# Fitting an antibody to a hemerythrin domain

The binder covers a helical surface where small alanines lie among larger hydrophobic and charged side chains. This surface belongs to the target, a hemerythrin HHE cation binding domain protein from Sphingomonadales, and the binder is an antibody Fv.

Target sequence: MMDMTALRGQHEQISLTARQLAQATSDTGTPQSVAALRWSLARQLIAHLALEDRILYPAMQRAPDAAARQTAAQLQGETGALADRFTRYMADWSDDRIAREWSAFCAETRLILAALAERVDRENRTLYPLADQQRRPTPPVARAS

Starting design: VH: QVQLQESGPGLVKPSETLSLTCTVSGFSSRFAILHWVRQAPGKGLEWLGVILLIIAVRYNTPFTSRLTISVDTSKNQFSLKLSSVTAADTAVYYCARTYVDAFDHWGQGTLVTVSS VL: EIVLTQSPDFQSVTPKEKVTITCRASQSIGNSLHWYQQKPDQSPKLLIKHASTLESGIPSRFSGSGSGTDFTLTINSLEAEDAATYYCQQSHGPPFTFGQGTKLEIK

Predicted structure:
Amino acid sequence: MMDMTALRGQHEQISLTARQLAQATSDTGTPQSVAALRWSLARQLIAHLALEDRILYPAMQRAPDAAARQTAAQLQGETGALADRFTRYMADWSDDRIAREWSAFCAETRLILAALAERVDRENRTLYPLADQQRRPTPPVARAS
Amino acid sequence: QVQLQESGPGLVKPSETLSLTCTVSGFSSRFAILHWVRQAPGKGLEWLGVILLIIAVRYNTPFTSRLTISVDTSKNQFSLKLSSVTAADTAVYYCARTYVDAFDHWGQGTLVTVSS
Amino acid sequence: EIVLTQSPDFQSVTPKEKVTITCRASQSIGNSLHWYQQKPDQSPKLLIKHASTLESGIPSRFSGSGSGTDFTLTINSLEAEDAATYYCQQSHGPPFTFGQGTKLEIK
């Protein structure tokens, strides 16, 4: 089933948490506690990628529209690199290192959040509209669309 | 359906390493958040640690020097190793999964007794 | 570390009565508080997530409320099958922690 409501809702939650983390790291001179925000973002992203991998990408691989299949295959291929980069970011930045190297942490956080925002935007602009089109077939005798 | 099943030896001698495996089934995603939780007899629940995306681990503070959590994706298994065990490590050990925020699936648990 | 303190530790309750269990966090955790039921020799079972959201398949006599530091689990009309130990758990951030548990017995 290709109900995109849950996936779009996860995007909004991820974007909200990402904005909160960006705000908390905007002052490179004042270290702050961000552990809860970072773990919330990690959990939200992992749940989102798992849902896309389990539901969305299999459905898009079977889509009748070749452009939809190609777009999904491209984005699915890129998901591994984003997930790996985010995982290394989480593993490399321990709480102790964040406290010692706050300014460098803020710079790395800015970069990973920009990559995440770009991916969310591409999914919202391209992948999800294509998925909506595959979900809603045109009836052969009705003028509903 | 998502299922988790713990396995491993039920008896471990003091000073040795406790080693458990959790076999997961019912989903094929490698984007998982997996935890170990234990419960000593007659006591409450104690979170031990989490692994995200195969390599990102965080352990509960008392266990950072003794605990290792790892994943074998080819077998859909993740493992716990707790070194230098004592009688205080006698407990039922659970593996569990987080979806979003709560522990929504738990294994059946396996009792590990540390005794001479 | 965020400490969760439950009250009471133990309660004996007559069927059909209303039961209230509280959980207090040592610092604000928003709504990142979850409730589990554990029957003897069984795994914990998720009842309530995010302070107040009933998990699918859980009877409507269970409810949760609260935010910040003070949380409540309510069983509106206790059934015999509700005899169990109840735990709160926070997911605000690692290390994740549980309350010490509240054991409910019938009668």

Every structure and binding effect described here is computed, not measured. The prefixes H: and L: mark the antibody's heavy and light chains, while unprefixed residues belong to the target. Numbering runs sequentially along each chain, and the CDRs are the antibody's binding loops. Each trial is compared with the baseline, the best design so far.

## Trial 1

What does glycine in place of H:Asp101, in CDR-H3, do?

Predicted affinity falls sharply, and the aspartate stays. It forms a salt bridge with Arg43, whereas the glycine variant cannot be placed reliably on the target. Losing that charge pairing is a likely cause, though glycine may also loosen the loop.

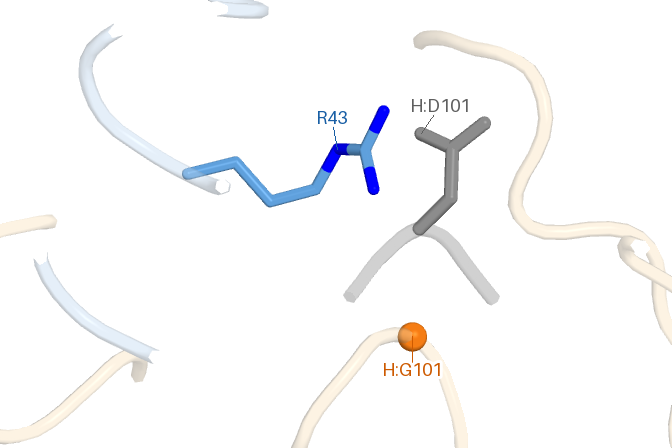
Glycine in place of H:Asp101 near Arg43, with the old side chain gray, the new one orange and target residues blue. Throughout, dashed lines are the polar contacts of just the one model drawn; the text counts only contacts that most of the models share.

## Trial 2

How does the design fare with leucine in place of H:Phe31 (CDR-H1) and tyrosine in place of H:Leu53 (CDR-H2)?

It scores far below the baseline, and neither mutation is kept. H:Phe31 rests against Leu49, Ala50 and Asp53, and H:Leu53 against Ile46 and Thr87. The variant yields no dependable model. Removing one ring, adding the other, or both could spoil the fit.

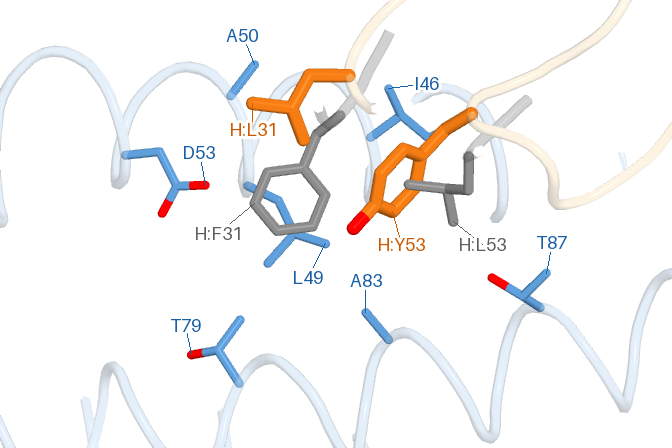
Leucine in place of H:Phe31 and tyrosine in place of H:Leu53, with Ile46, Leu49, Ala50, Asp53 and Thr87.

## Trial 3

What follows from glutamate in place of H:Thr98, in CDR-H3?

Computed binding goes up, making this the baseline. Threonine only grazes Arg43, but the longer, negatively charged glutamate forms a salt bridge with it, which probably explains the gain. Elsewhere, H:Arg30 pairs with Asp53 and H:Phe31 reaches Ile46 and Thr79, while H:Leu52 leaves Ile46 and H:Leu53 leaves Thr87.

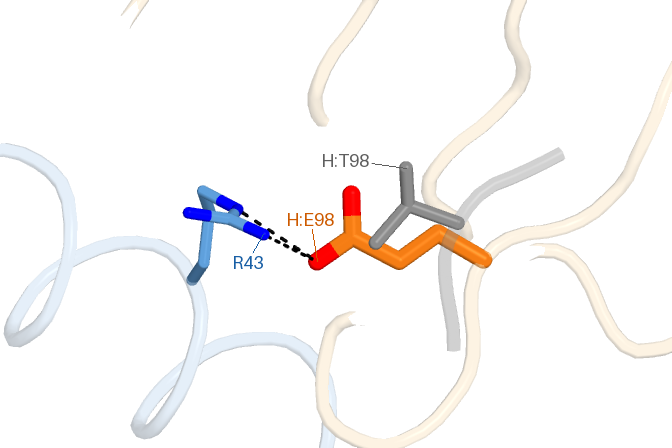
Glutamate in place of H:Thr98, beside Arg43.

## Trial 4

How does methionine in place of L:Phe96, in CDR-L3, compare?

The predicted effect is negative, so phenylalanine remains. Its ring lies against Arg43, whereas methionine meets Trp39 instead. A flat aromatic face may suit arginine better than a flexible chain does. Added CDR-H2 contacts with Ile46, Thr87 and Ala91 do not make up the difference.

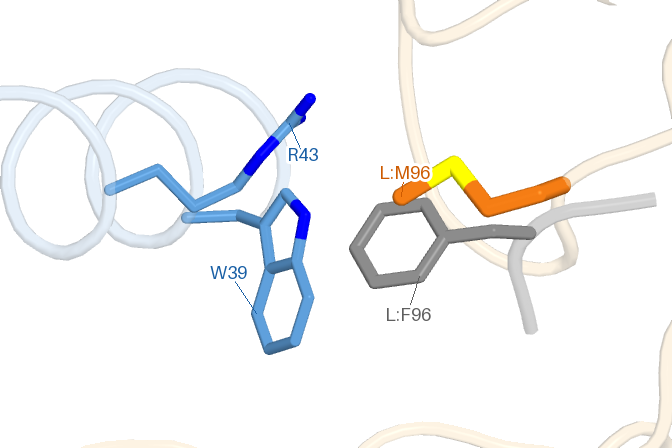
Methionine in place of L:Phe96, with Trp39 and Arg43.

## Trial 5

What happens with glycine in place of H:Arg30, in CDR-H1?

The mutation is predicted to diminish binding greatly and is dropped. In the baseline, this arginine forms a salt bridge with Asp53, and with glycine no convincing bound arrangement emerges. The cause could be the missing charge or a floppier backbone next to H:Phe31.

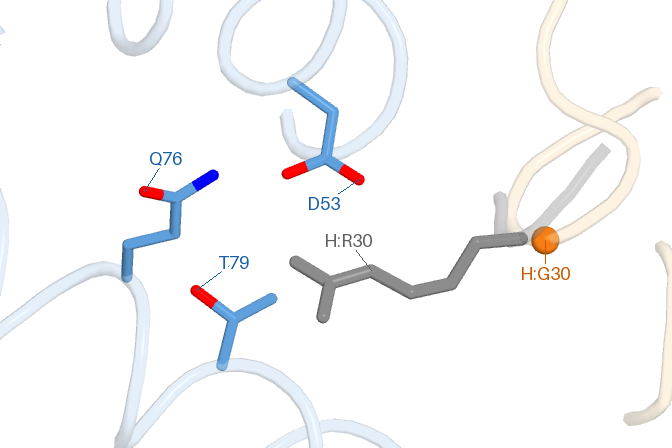
Glycine in place of H:Arg30, with Asp53, Gln76 and Thr79.

## Trial 6

What is the effect of tyrosine in place of H:Leu52, in CDR-H2?

Computed binding goes down steeply, and the baseline stands. Leucine nestles among Trp39, Ala42 and Arg43. The variant's position on the target is uncertain, so it is only an inference that the larger, more polar ring fits this space poorly.

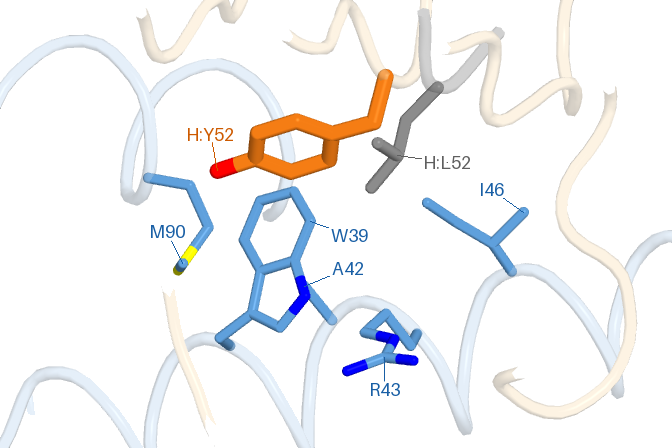
Tyrosine in place of H:Leu52, with Trp39, Ala42, Arg43, Ile46 and Met90.

## Trial 7

What comes of serine in place of H:Ala102 (CDR-H3) together with leucine in place of L:Gly93 (CDR-L3)?

Predicted affinity rises, and both mutations carry forward. Neither residue at H:102 has a lasting target contact. Leucine, however, covers Ala35 and Ala36, which glycine does not engage. Among other shifts, H:Leu52 regains Ile46 and H:Leu53 regains Thr87. The added hydrophobic contact is a plausible contributor, but neither mutation is tested alone.

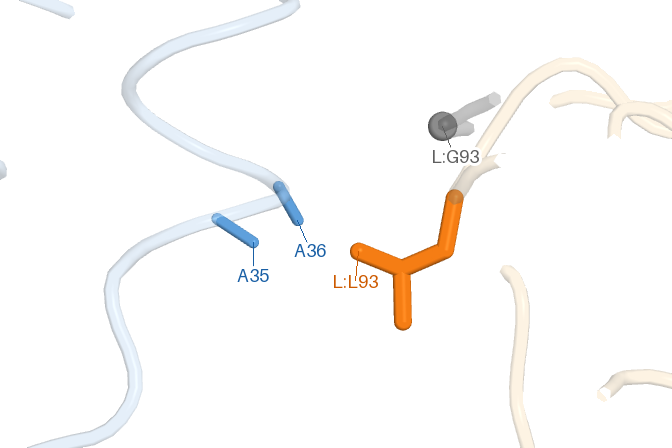
Leucine in place of L:Gly93, beside Ala35 and Ala36.

## Trial 8

Where does phenylalanine in place of H:Tyr99, in CDR-H3, leave the design?

Predicted binding is essentially unchanged, and the baseline keeps tyrosine. Either ring sits against Ala47, suggesting that the hydroxyl adds little in this setting. L:Phe96 loses contact with Trp39 at no evident cost.

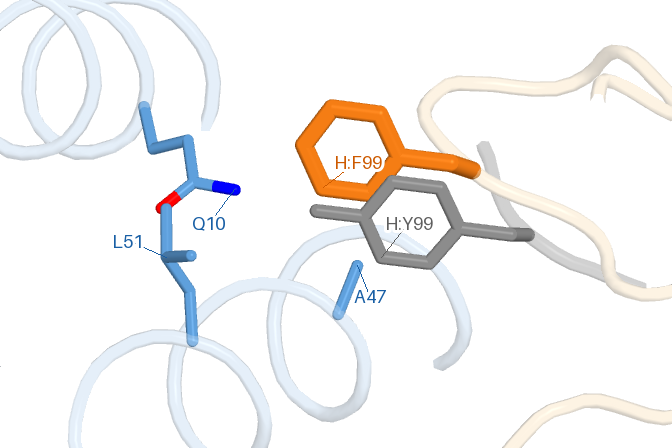
Phenylalanine in place of H:Tyr99, with Gln10, Ala47 and Leu51.

## Trial 9

What results from aspartate in place of H:Leu52 (CDR-H2), isoleucine in place of H:Val100 (CDR-H3) and arginine in place of L:Pro94 (CDR-L3)?

The predicted effect is strongly negative, and all are discarded. In the baseline, H:Leu52 touches Trp39 and Ile46, L:Pro94 also meets Trp39, and H:Val100 merely brushes Ala47. No reliable complex is modelled for the variant. Putting charges where nonpolar side chains flank Trp39 is probably costly, although the mutations cannot be judged separately.

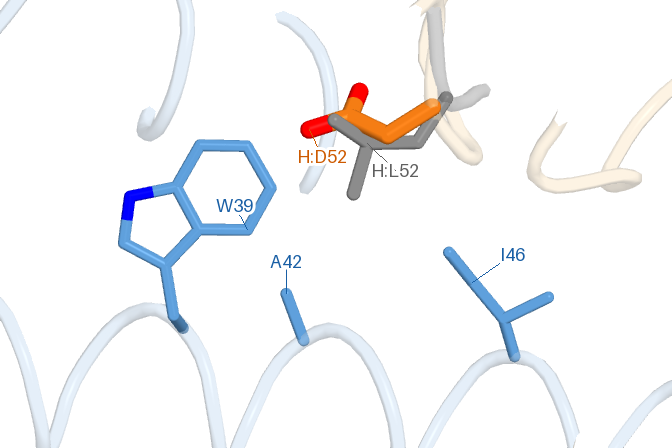
Aspartate in place of H:Leu52, with the variant laid onto the earlier design's pose beside Trp39, Ala42 and Ile46.

## Trial 10

How does glutamine in place of H:Ala32, in CDR-H1, fare?

It is predicted to boost binding and joins the baseline. Its own contacts do not explain why, since both residues only skim Ile46. The effect may be indirect: nearby H:Ser29 now lies against Ala50 and Asp53 and hydrogen-bonds to the latter. Meanwhile, H:Glu98 loses some packing against Arg43 but keeps its salt bridge.

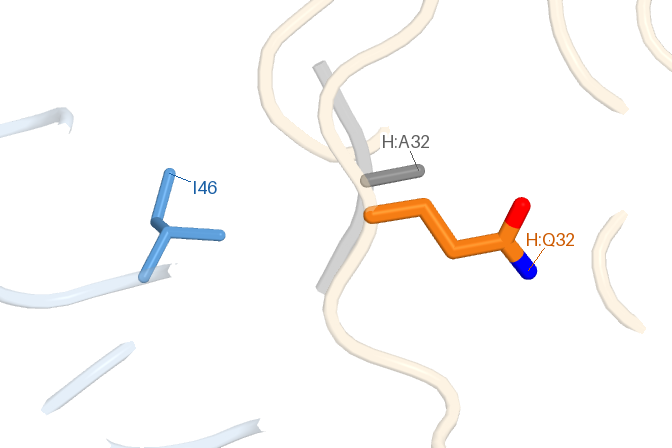
Glutamine in place of H:Ala32, near Ile46.

## Trial 11

What does phenylalanine in place of L:Leu93, in CDR-L3, do?

The variant scores below the baseline, which retains leucine. Both side chains cover Ala35 and Ala36, but with phenylalanine the neighboring L:His92 loses Ala36. The bulkier ring may disturb the loop without reaching anything new.

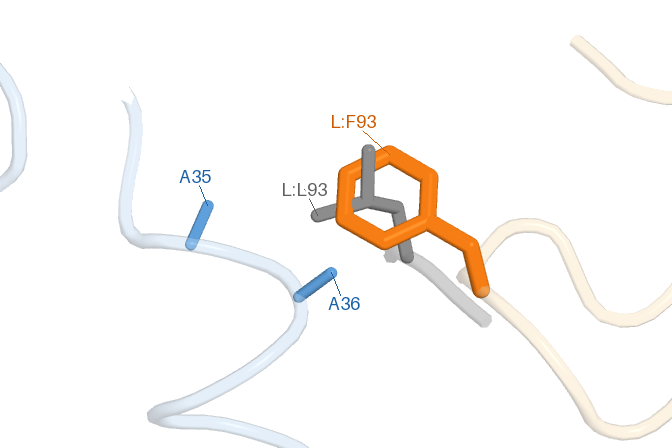
Phenylalanine in place of L:Leu93, beside Ala35 and Ala36.

## Trial 12

What happens with phenylalanine in place of H:Ile33 (CDR-H1), asparagine in place of H:Ile55 (CDR-H2) and aspartate in place of H:Glu98 (CDR-H3)?

Predicted affinity falls, and none is kept. Phenylalanine adds Trp39 and Ala42 to isoleucine's contacts with Arg43 and Ile46, and aspartate preserves the Arg43 salt bridge. Asparagine, however, scarcely reaches Thr87, where isoleucine rests. Asp53 also exchanges its hydrogen bond with H:Ser29 for a salt bridge with H:Arg30. No single mutation can be blamed, but a ring that touches more of the target does not guarantee a better design.

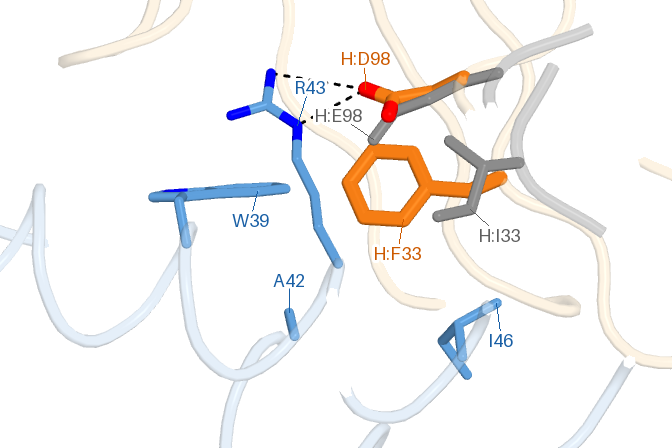
Phenylalanine in place of H:Ile33 and aspartate in place of H:Glu98, with Trp39, Ala42, Arg43 and Ile46.

## Trial 13

What follows from glycine in place of H:Leu53 and arginine in place of H:Ile55 (both CDR-H2), plus serine in place of L:Leu93 (CDR-L3)?

Computed binding goes up, and all three enter the baseline. Glycine gives up leucine's contact with Thr87, which H:Ala56 now meets. Arginine keeps isoleucine's contact with Thr87 and extends to Arg88, despite their like charges. Serine retains Ala36 but lets go of Ala35.

These local changes do not readily explain the gain. H:Leu52 and H:Glu98 both gain packing against Arg43, so the combination may let the loops settle more favorably.

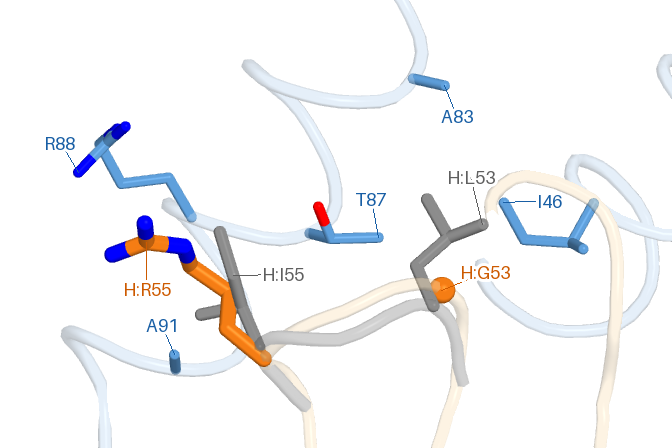
Arginine in place of H:Ile55 and glycine in place of H:Leu53, with Ile46, Ala83, Thr87, Arg88 and Ala91.

## Trial 14

How does tyrosine in place of H:Leu52 fare in this altered CDR-H2?

It scores far below the baseline, and leucine stays. Tyrosine keeps Trp39 and Ala42 but trades Arg43 for Thr87 and Met90. H:Tyr99 loses Ala47, while L:Phe96 gains Trp39. Together with trial 6, this suggests that a ring here is too bulky to preserve the surrounding fit.

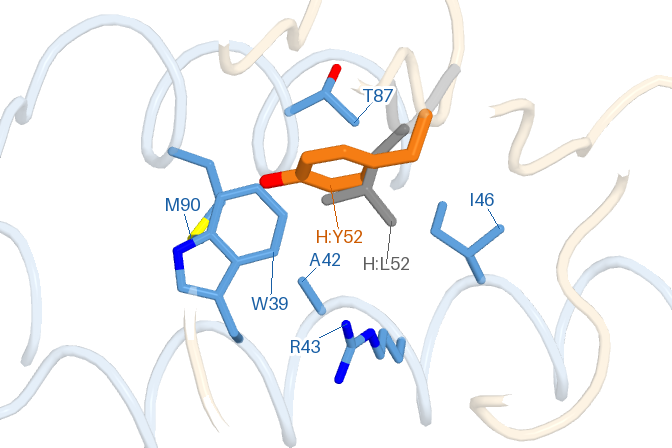
Tyrosine in place of H:Leu52, with Trp39, Ala42, Arg43, Ile46, Thr87 and Met90.

## Trial 15

What comes of tryptophan in place of H:Leu52 and serine in place of H:Arg55 (both CDR-H2), with serine in place of H:Asp101 (CDR-H3)?

The set is predicted to diminish binding severely and is rejected. Tryptophan keeps Trp39 but exchanges Ala42 and Arg43 for Ile46 and Met90. H:Ser55 loses Arg88 and hardly meets Thr87, while H:Ser101 cannot form the salt bridge with Arg43. Earlier single mutations make both the bulky ring and the lost acid reasonable suspects.

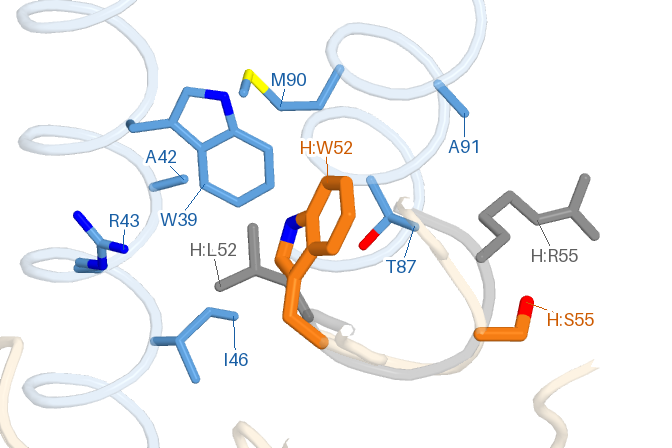
Tryptophan in place of H:Leu52 and serine in place of H:Arg55, with Trp39, Ala42, Arg43, Ile46, Thr87 and Met90.

## The resulting design

The overall best is the design from trial 13, whose predicted binding is far better than the start's. It carries H:Gln32, H:Gly53, H:Arg55, H:Glu98, H:Ser102 and L:Ser93.

Final sequence: VH: QVQLQESGPGLVKPSETLSLTCTVSGFSSRFQILHWVRQAPGKGLEWLGVILGIRAVRYNTPFTSRLTISVDTSKNQFSLKLSSVTAADTAVYYCAREYVDSFDHWGQGTLVTVSS VL: EIVLTQSPDFQSVTPKEKVTITCRASQSIGNSLHWYQQKPDQSPKLLIKHASTLESGIPSRFSGSGSGTDFTLTINSLEAEDAATYYCQQSHSPPFTFGQGTKLEIK

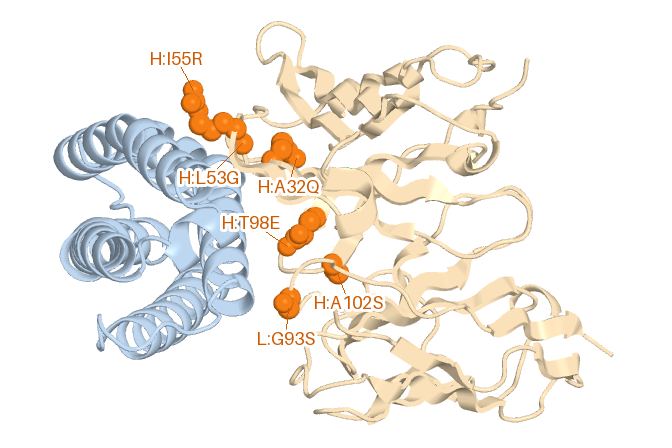
The whole final complex, with the target pale blue, the binder pale orange and side chains that differ from the start as orange spheres.

## What this target wants

The predictions favor a binder that surrounds Arg43, with acids at H:98 and H:101, an aromatic ring at L:96 and a backbone hydrogen bond from L:Ser91. Nonpolar side chains cover the adjacent patch: H:Leu52 and L:Pro94 on Trp39, and H:Ile33 on Ile46. H:Arg58 also lies against Trp39 and pairs with Asp95.

In CDR-H1, the favored design spreads H:Phe31 over Leu49, Ala50 and Asp53, with arginine preferred to glycine at H:30 and glutamine to alanine at H:32. H:Gly53, H:Arg55 and L:Ser93 are supported only as a set.

The predictions argue against removing the acid at H:101, putting a large ring at H:52 or L:93 and, less certainly, introducing charges at H:52 and L:94 beside Trp39.